# A nanobody against the helical face of a plant cystatin

A tyrosine stands out from a helix of the target, a cystatin domain-containing protein from Solanaceae, and the starting nanobody gathers both loops and framework around it. Its ring offers a flat surface for packing, and its hydroxyl a partner for hydrogen bonds.

Target sequence: MTKSTKIISVLITLFIITSFSSTPSKILARKVGGKTPIKDVKTNKKIQELGKYCVEEYNKSLRKYKQIMQDDNIELLSFVEVVEAETQVVSGIKYYLKISAFSFGIPKIFNAELVVKSWENEKELVHFSPFYYANDDN

Starting nanobody: QLQLVESGGGLVQAGGSMRLSCAASGSIINAAMGWHRQAPGKQRELVAAIYREKIDYDDSVKGRFTISRDNTKNTVYLQMNSLKVEDTAVYYCARFEKSEGGPHFYWGQGTQVTVSS

Folding the sequences together gives this model.
Amino acid sequence: MTKSTKIISVLITLFIITSFSSTPSKILARKVGGKTPIKDVKTNKKIQELGKYCVEEYNKSLRKYKQIMQDDNIELLSFVEVVEAETQVVSGIKYYLKISAFSFGIPKIFNAELVVKSWENEKELVHFSPFYYANDDN
Amino acid sequence: QLQLVESGGGLVQAGGSMRLSCAASGSIINAAMGWHRQAPGKQRELVAAIYREKIDYDDSVKGRFTISRDNTKNTVYLQMNSLKVEDTAVYYCARFEKSEGGPHFYWGQGTQVTVSS
């Protein structure tokens, strides 16, 4: 836990930039600067429930692929907490979550994007990807 | 950069058939590939997956849907027969890749399948 928030932010930014070079037009079209940060994320029960939902949905797909590939090195994620969150008004509310979860007993940060449409009582996990390992500094 | 492009969706009457295609911009020979679907108000679910010679289907489509691949065209197919209204959904092609930071899915844009009674 000795790494500073600034170091984590730089690594997340670099990962996002690399990922976005794979989908640049979509990122530019969505007005990235229109996001609103959520304060006190760790004590926000709704945000923590949304983060847990993202991990559970991801694990459903992961189980199926783990089974068909017969790959014991594919491990399901264990939700720990949401560490950062932002919202954006779209057709509903889009949540940008940074989620801490265990993989192979090591805490890792994942980026998730979740659209919630209250009219349809619907949640759609539109993006879930790894970012970096929190304890992989040596 | 890897891209997945679905095609073949549209409107079909119940009992009918439809074939979906997913063209990948890179080799799929050693990839795990799958079809997922998302119906209105429901969560995205795996329909069928293929990895090498191994194939798995969701119970709701067994005997009606067939996943296949053409490695020379880097294309995955979903043949859908005996379609039911409950099969109405957006169908997404997926590629599963294991990465250093954890598992990762690549998704296509989706193609709408609408089954009318």

This tyrosine is target Y65. Binder H36 hydrogen-bonds to it, while binder A32, L46, A49, F96 and F105 lie against it. Numbering runs sequentially along each chain and follows no antibody scheme. Every structure and effect described here is computed, and none rests on a binding measurement. Each round edits the baseline, the best design so far, and is judged against it.

## CDR3 and CDR1 around Y65

In round 1, F96L scores above the starting design and becomes the baseline. The phenylalanine, in CDR3, spans target L62, Y65, M69 and I74, whereas leucine keeps to L62 and Y65. Further along the loop, the backbone of binder G101 gains a hydrogen bond to target Y132. The smaller side chain may let the loop settle more favorably, even though it covers less of the helix.

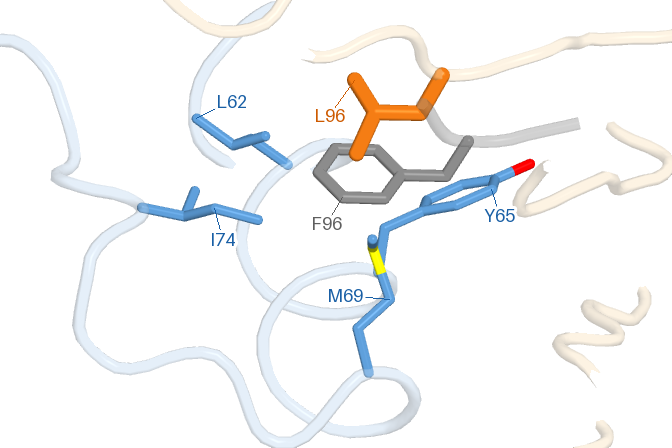
F96L beside target L62, Y65, M69 and I74, with the old side chain in gray, the new one in orange and target residues in blue. Here and below, any dashes link polar atoms that lie close in one sampled model; the text counts only contacts that most of the models share.

Round 2 tries F105W, which is predicted to be severely damaging. This CDR3 phenylalanine rests on target Y58, S61, L62 and Y65, and with tryptophan the nanobody cannot be placed reliably. The double ring is probably too bulky for the space along the helix.

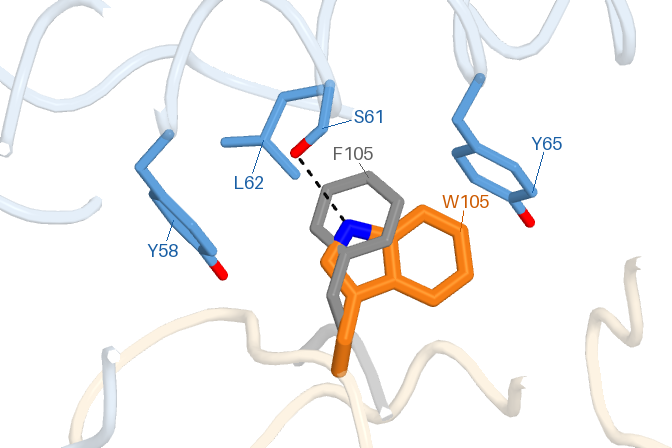
F105W with target Y58, S61, L62 and Y65.

L96I+E100L, in round 3, underperforms the baseline in silico. Isoleucine at binder position 96 keeps target Y65 but loses L62, perhaps because it branches closer to the backbone. Position 100, also in CDR3, goes from grazing target Y132 to grazing P130, and the bond from binder G101 to Y132 disappears. Either edit could be responsible.

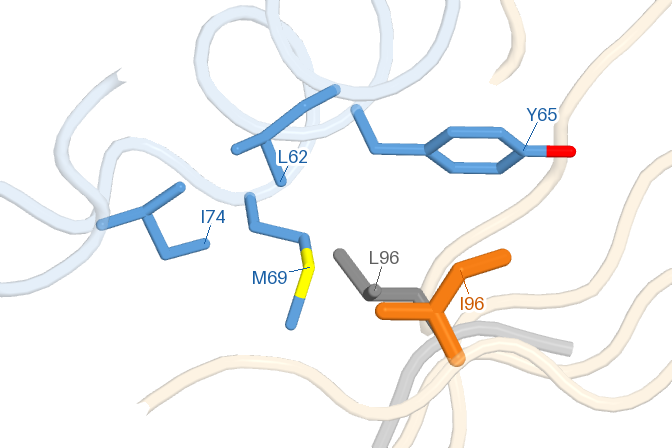
L96I with target L62, Y65, M69 and I74.

Round 4 introduces G34I, and the variant scores far below the baseline. This CDR1 glycine hydrogen-bonds to target Y65 through its backbone, while the isoleucine variant yields no trustworthy complex. Where the tyrosine comes so near the main chain, there is likely little room for a branched side chain.

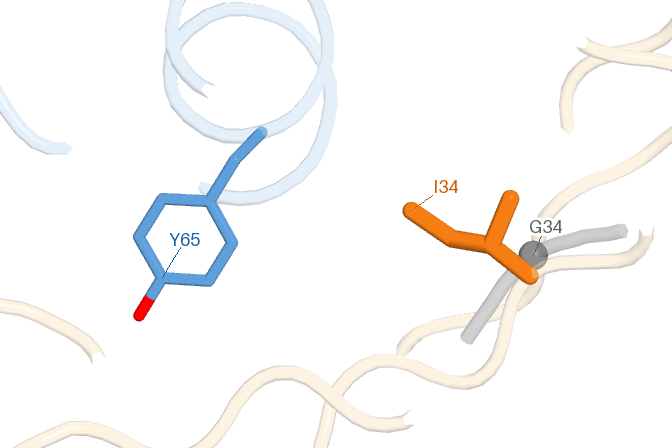
G34I next to target Y65.

In round 5, G34I+G101L also underperforms by a wide margin in silico. Both binder glycines make backbone hydrogen bonds in the baseline, G34 to target Y65 and G101 to target Y132, and the variant has no dependable binding geometry. Since G34I does as much alone, the round says little about G101L.

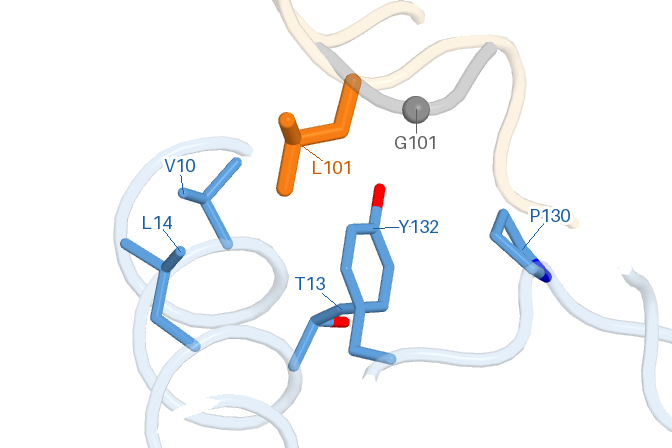
G101L, overlaid on the baseline pose, with target residues including P130 and Y132.

## The flanks of the helix, from Y58 to M69

P103L, the edit of round 6, is predicted to be damaging. Leucine preserves this CDR3 proline's backbone hydrogen bond to target Y58 and its contact with L62, and also reaches I74. The nanobody shifts, however: binder K54 meets target Q70, while binder R44 and Y92 lose their polar links to target E124 and binder G101 lets go of Y132. Proline's rigidity may hold the loop in a shape worth more than the added packing.

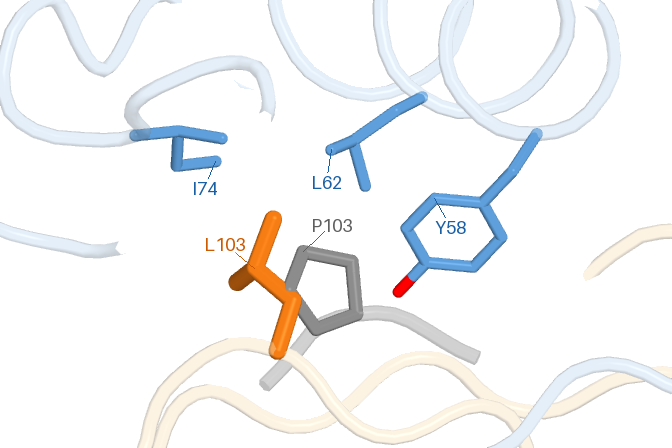
P103L with target Y58, L62 and I74.

Round 7 makes the CDR2 edits I50D+Y51M and scores far below the baseline. Binder I50 only brushes target I68, whereas Y51 lies across I68 and M69. After the edits, no convincing pose emerges. A charge at position 50 could disturb the nanobody's own hydrophobic packing, but that effect cannot be separated from the loss of the ring at 51.

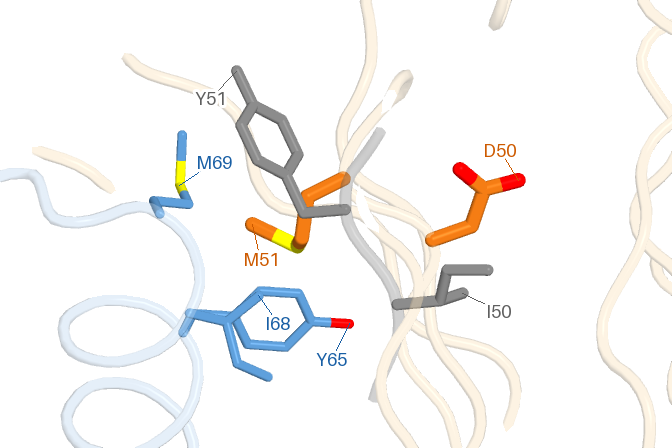
I50D+Y51M with target Y65, I68 and M69.

With F105M in round 8, the design underperforms in silico. Methionine still touches target Y58 and Y65 but gives up S61 and L62 between them. Taken with the tryptophan result, this suggests a site matched to a single phenyl ring, which a slender, flexible chain fills incompletely.

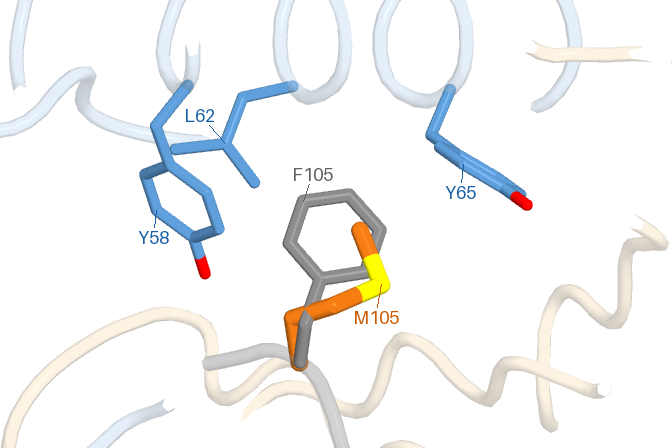
F105M with target Y58, L62 and Y65, the earlier binder overlaid on the new pose.

## CDR3 between the helix and the S129 to Y132 stretch

Round 9 brings H104R, which outperforms the baseline in silico and is carried forward with F96L. Histidine and arginine at this CDR3 position both lean on target S129. Arginine is longer and more consistently charged, but the contacts do not explain the gain.

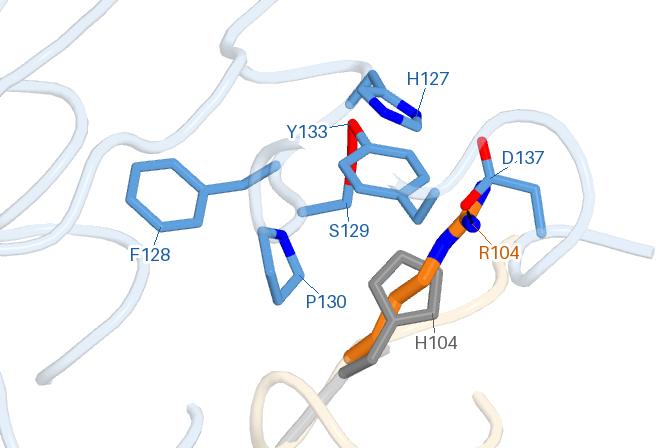
H104R with target H127, F128, S129, P130, Y133 and D137.

L96F+G101M scores below the new baseline in round 10. The restored phenylalanine again extends to target M69 and I74, and methionine settles against target Y132, where the glycine of this baseline only skims P130. Binder P103 meanwhile loses its contact with I74. The result agrees with the preference for leucine in round 1, although G101M may share the cost.

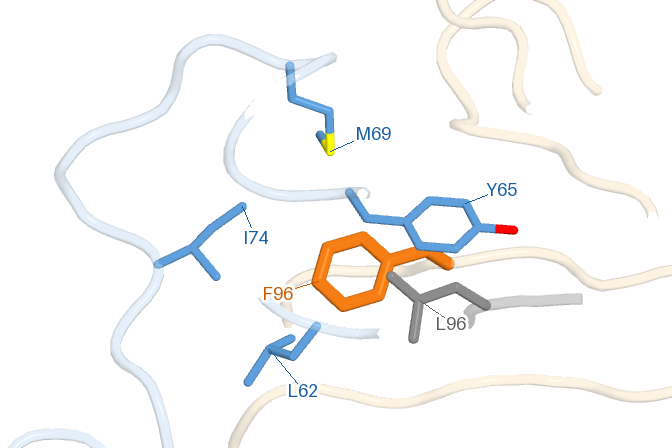
L96F with target L62, Y65, M69 and I74.

In round 11, D56L+S99E is predicted to be strongly advantageous, and both edits join the baseline. In CDR2, the aspartate hardly reaches target K64 and I68, whereas leucine packs against K64, presumably along the lysine's hydrocarbon stem. In CDR3, the serine has no lasting partner, but the longer glutamate hydrogen-bonds to target Y132.

The nanobody also repositions. Binder Y51 gains a hydrogen bond to target D72, the backbone of binder E100 gains one to target K108, and binder P103 meets target L77. In exchange, the hydrogen bonds from binder G34 to target Y65 and from binder Q43 to target K60 are lost, as is the salt bridge from binder R44 to target E124. This round alone cannot divide the credit between the edits.

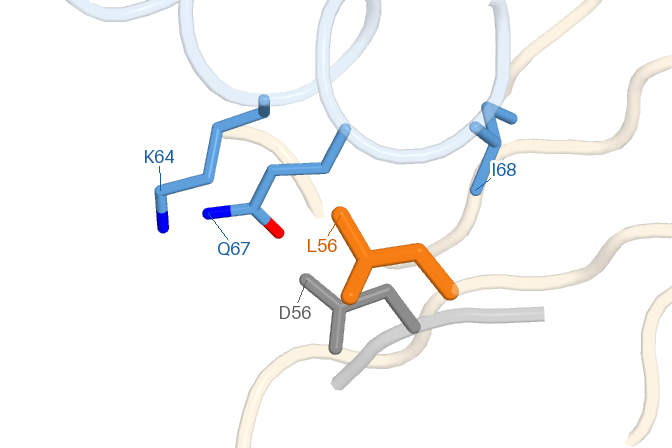
D56L with target K64, Q67 and I68.

R104Q follows in round 12 and underperforms in silico. Glutamine touches target S129 and P130 just as arginine now does, yet the pose moves. Binder Y51, E99 and E100 lose their hydrogen bonds to target D72, Y132 and K108, while binder G34, G41 and Q43 form others to target Y65, E122 and K60. Arginine's length or charge may help orient the nanobody, which would fit its advantage over both histidine and glutamine.

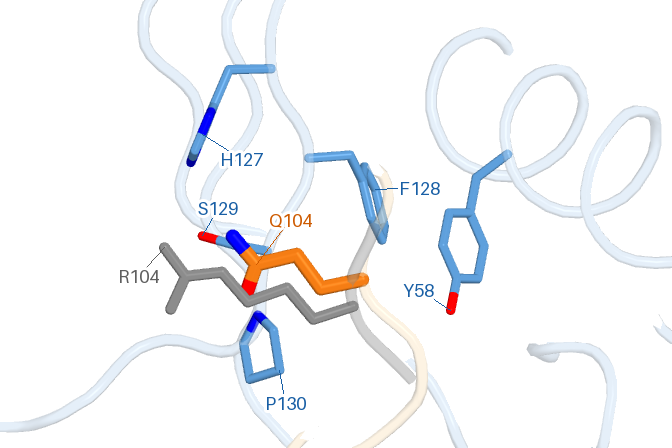
R104Q with target Y58, H127, F128, S129 and P130.

Round 13 tests E99A, which scores far below the baseline. Alanine cannot make glutamate's hydrogen bond to target Y132 and finds no stable contact of its own. As the pose shifts, binder Y51, E100 and G101 lose their hydrogen bonds too. Renewed links from binder G34 to target Y65, and from binder R44 and Y92 to target E124, do not compensate. With L56 still present, this edit isolates the glutamate and suggests that it anchors the arrangement reached in round 11.

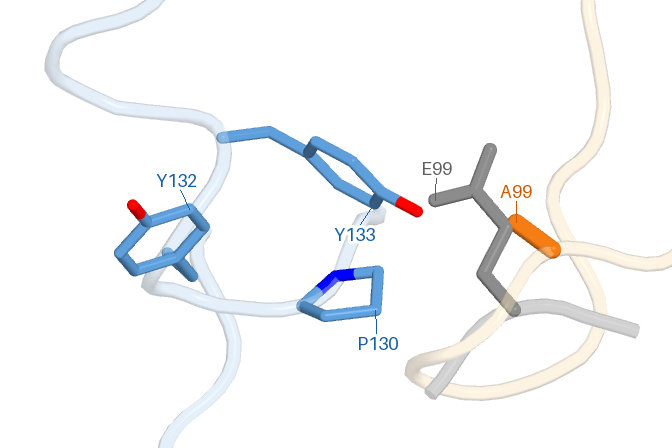
E99A with target P130, Y132 and Y133.

I50L+G101D, in round 14, is predicted to be damaging. Binder position 50 stays at the fringe of target I68. Aspartate at 101 presses against target P130 and Y132 but lacks glycine's backbone bond to Y132. The pose again moves, trading the hydrogen bonds of binder Y51, E99 and E100 for ones from binder G34, Q38 and R44 to target Y65, K123 and K60. Glycine's flexibility may suit this turn, though I50L could also contribute.

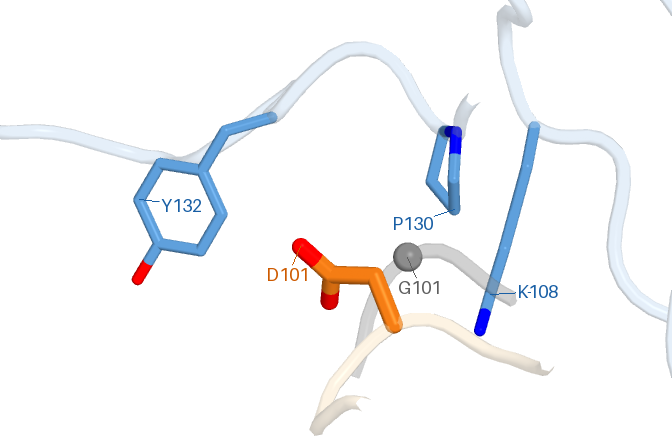
G101D with target K108, P130 and Y132.

## Aromatic side chains on the helix

In round 15, Y51I is predicted to be tolerated, scoring about level with the baseline, which keeps its tyrosine. Isoleucine retains the packing on target I68 and M69 but loses the contact and hydrogen bond with D72, while binder L56 extends to I68. Nonpolar cover of this patch seems to matter more than the ring or its hydroxyl.

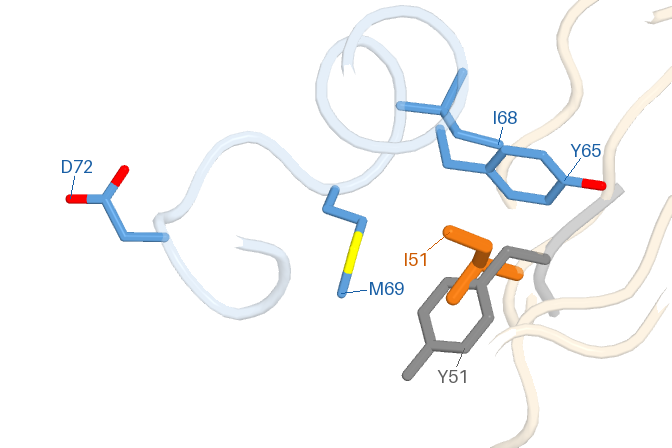
Y51I with target Y65, I68, M69 and D72.

Round 16 applies F105W to the current baseline, and it scores far below it. The phenylalanine lies on target Y58, S61, L62 and Y65 and now also bonds to Y58 through its backbone. Tryptophan once more leaves the complex without a credible pose, so the apparent size limit persists despite the edits around it.

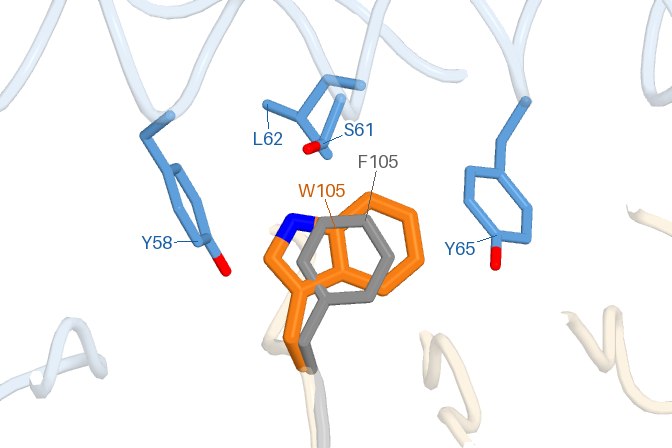
F105W, overlaid on the baseline pose, with target Y58, S61, L62 and Y65.

## The whole interface

The best design is that of round 11, carrying D56L+F96L+S99E+H104R. It scores far above the start, and its interface is predicted with confidence.

Final nanobody: QLQLVESGGGLVQAGGSMRLSCAASGSIINAAMGWHRQAPGKQRELVAAIYREKILYDDSVKGRFTISRDNTKNTVYLQMNSLKVEDTAVYYCARLEKEEGGPRFYWGQGTQVTVSS

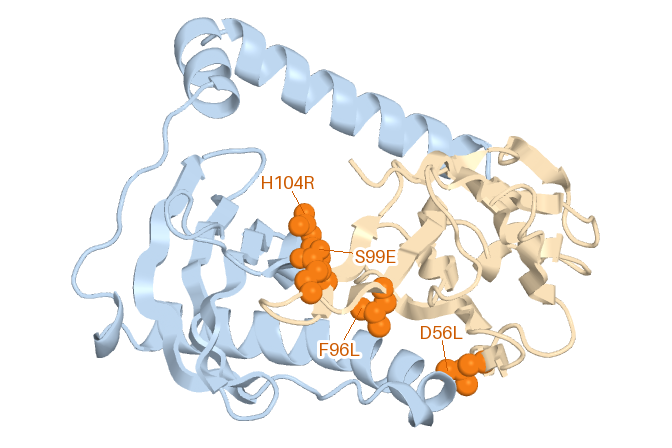
The final complex, with the target in pale blue, the binder in pale orange and the side chains that differ from the start as orange spheres.

The predictions favor a closely fitted, largely nonpolar surface over target Y58, L62 and Y65. On the binder, that means phenylalanine at 105, leucine at 96, proline at 103 and glycine at 34, with the unedited H36 hydrogen-bonding to Y65. Tyrosine or isoleucine at 51 covers target I68 and M69. Leucine at 56 meets target K64, although its separate worth is untested.

Beside the helix, the predictions favor binder glutamate at 99 to bond with target Y132, and arginine at 104 against target S129 and P130. Glycine is the prudent choice at binder position 101, though its replacements appear only in paired edits. The clearest things to avoid are extra bulk at 34 or 105, alanine at 99 and the pair I50D+Y51M. Across the series, wider contact by one side chain is a poor guide to predicted binding unless the rest of CDR3 keeps its hold.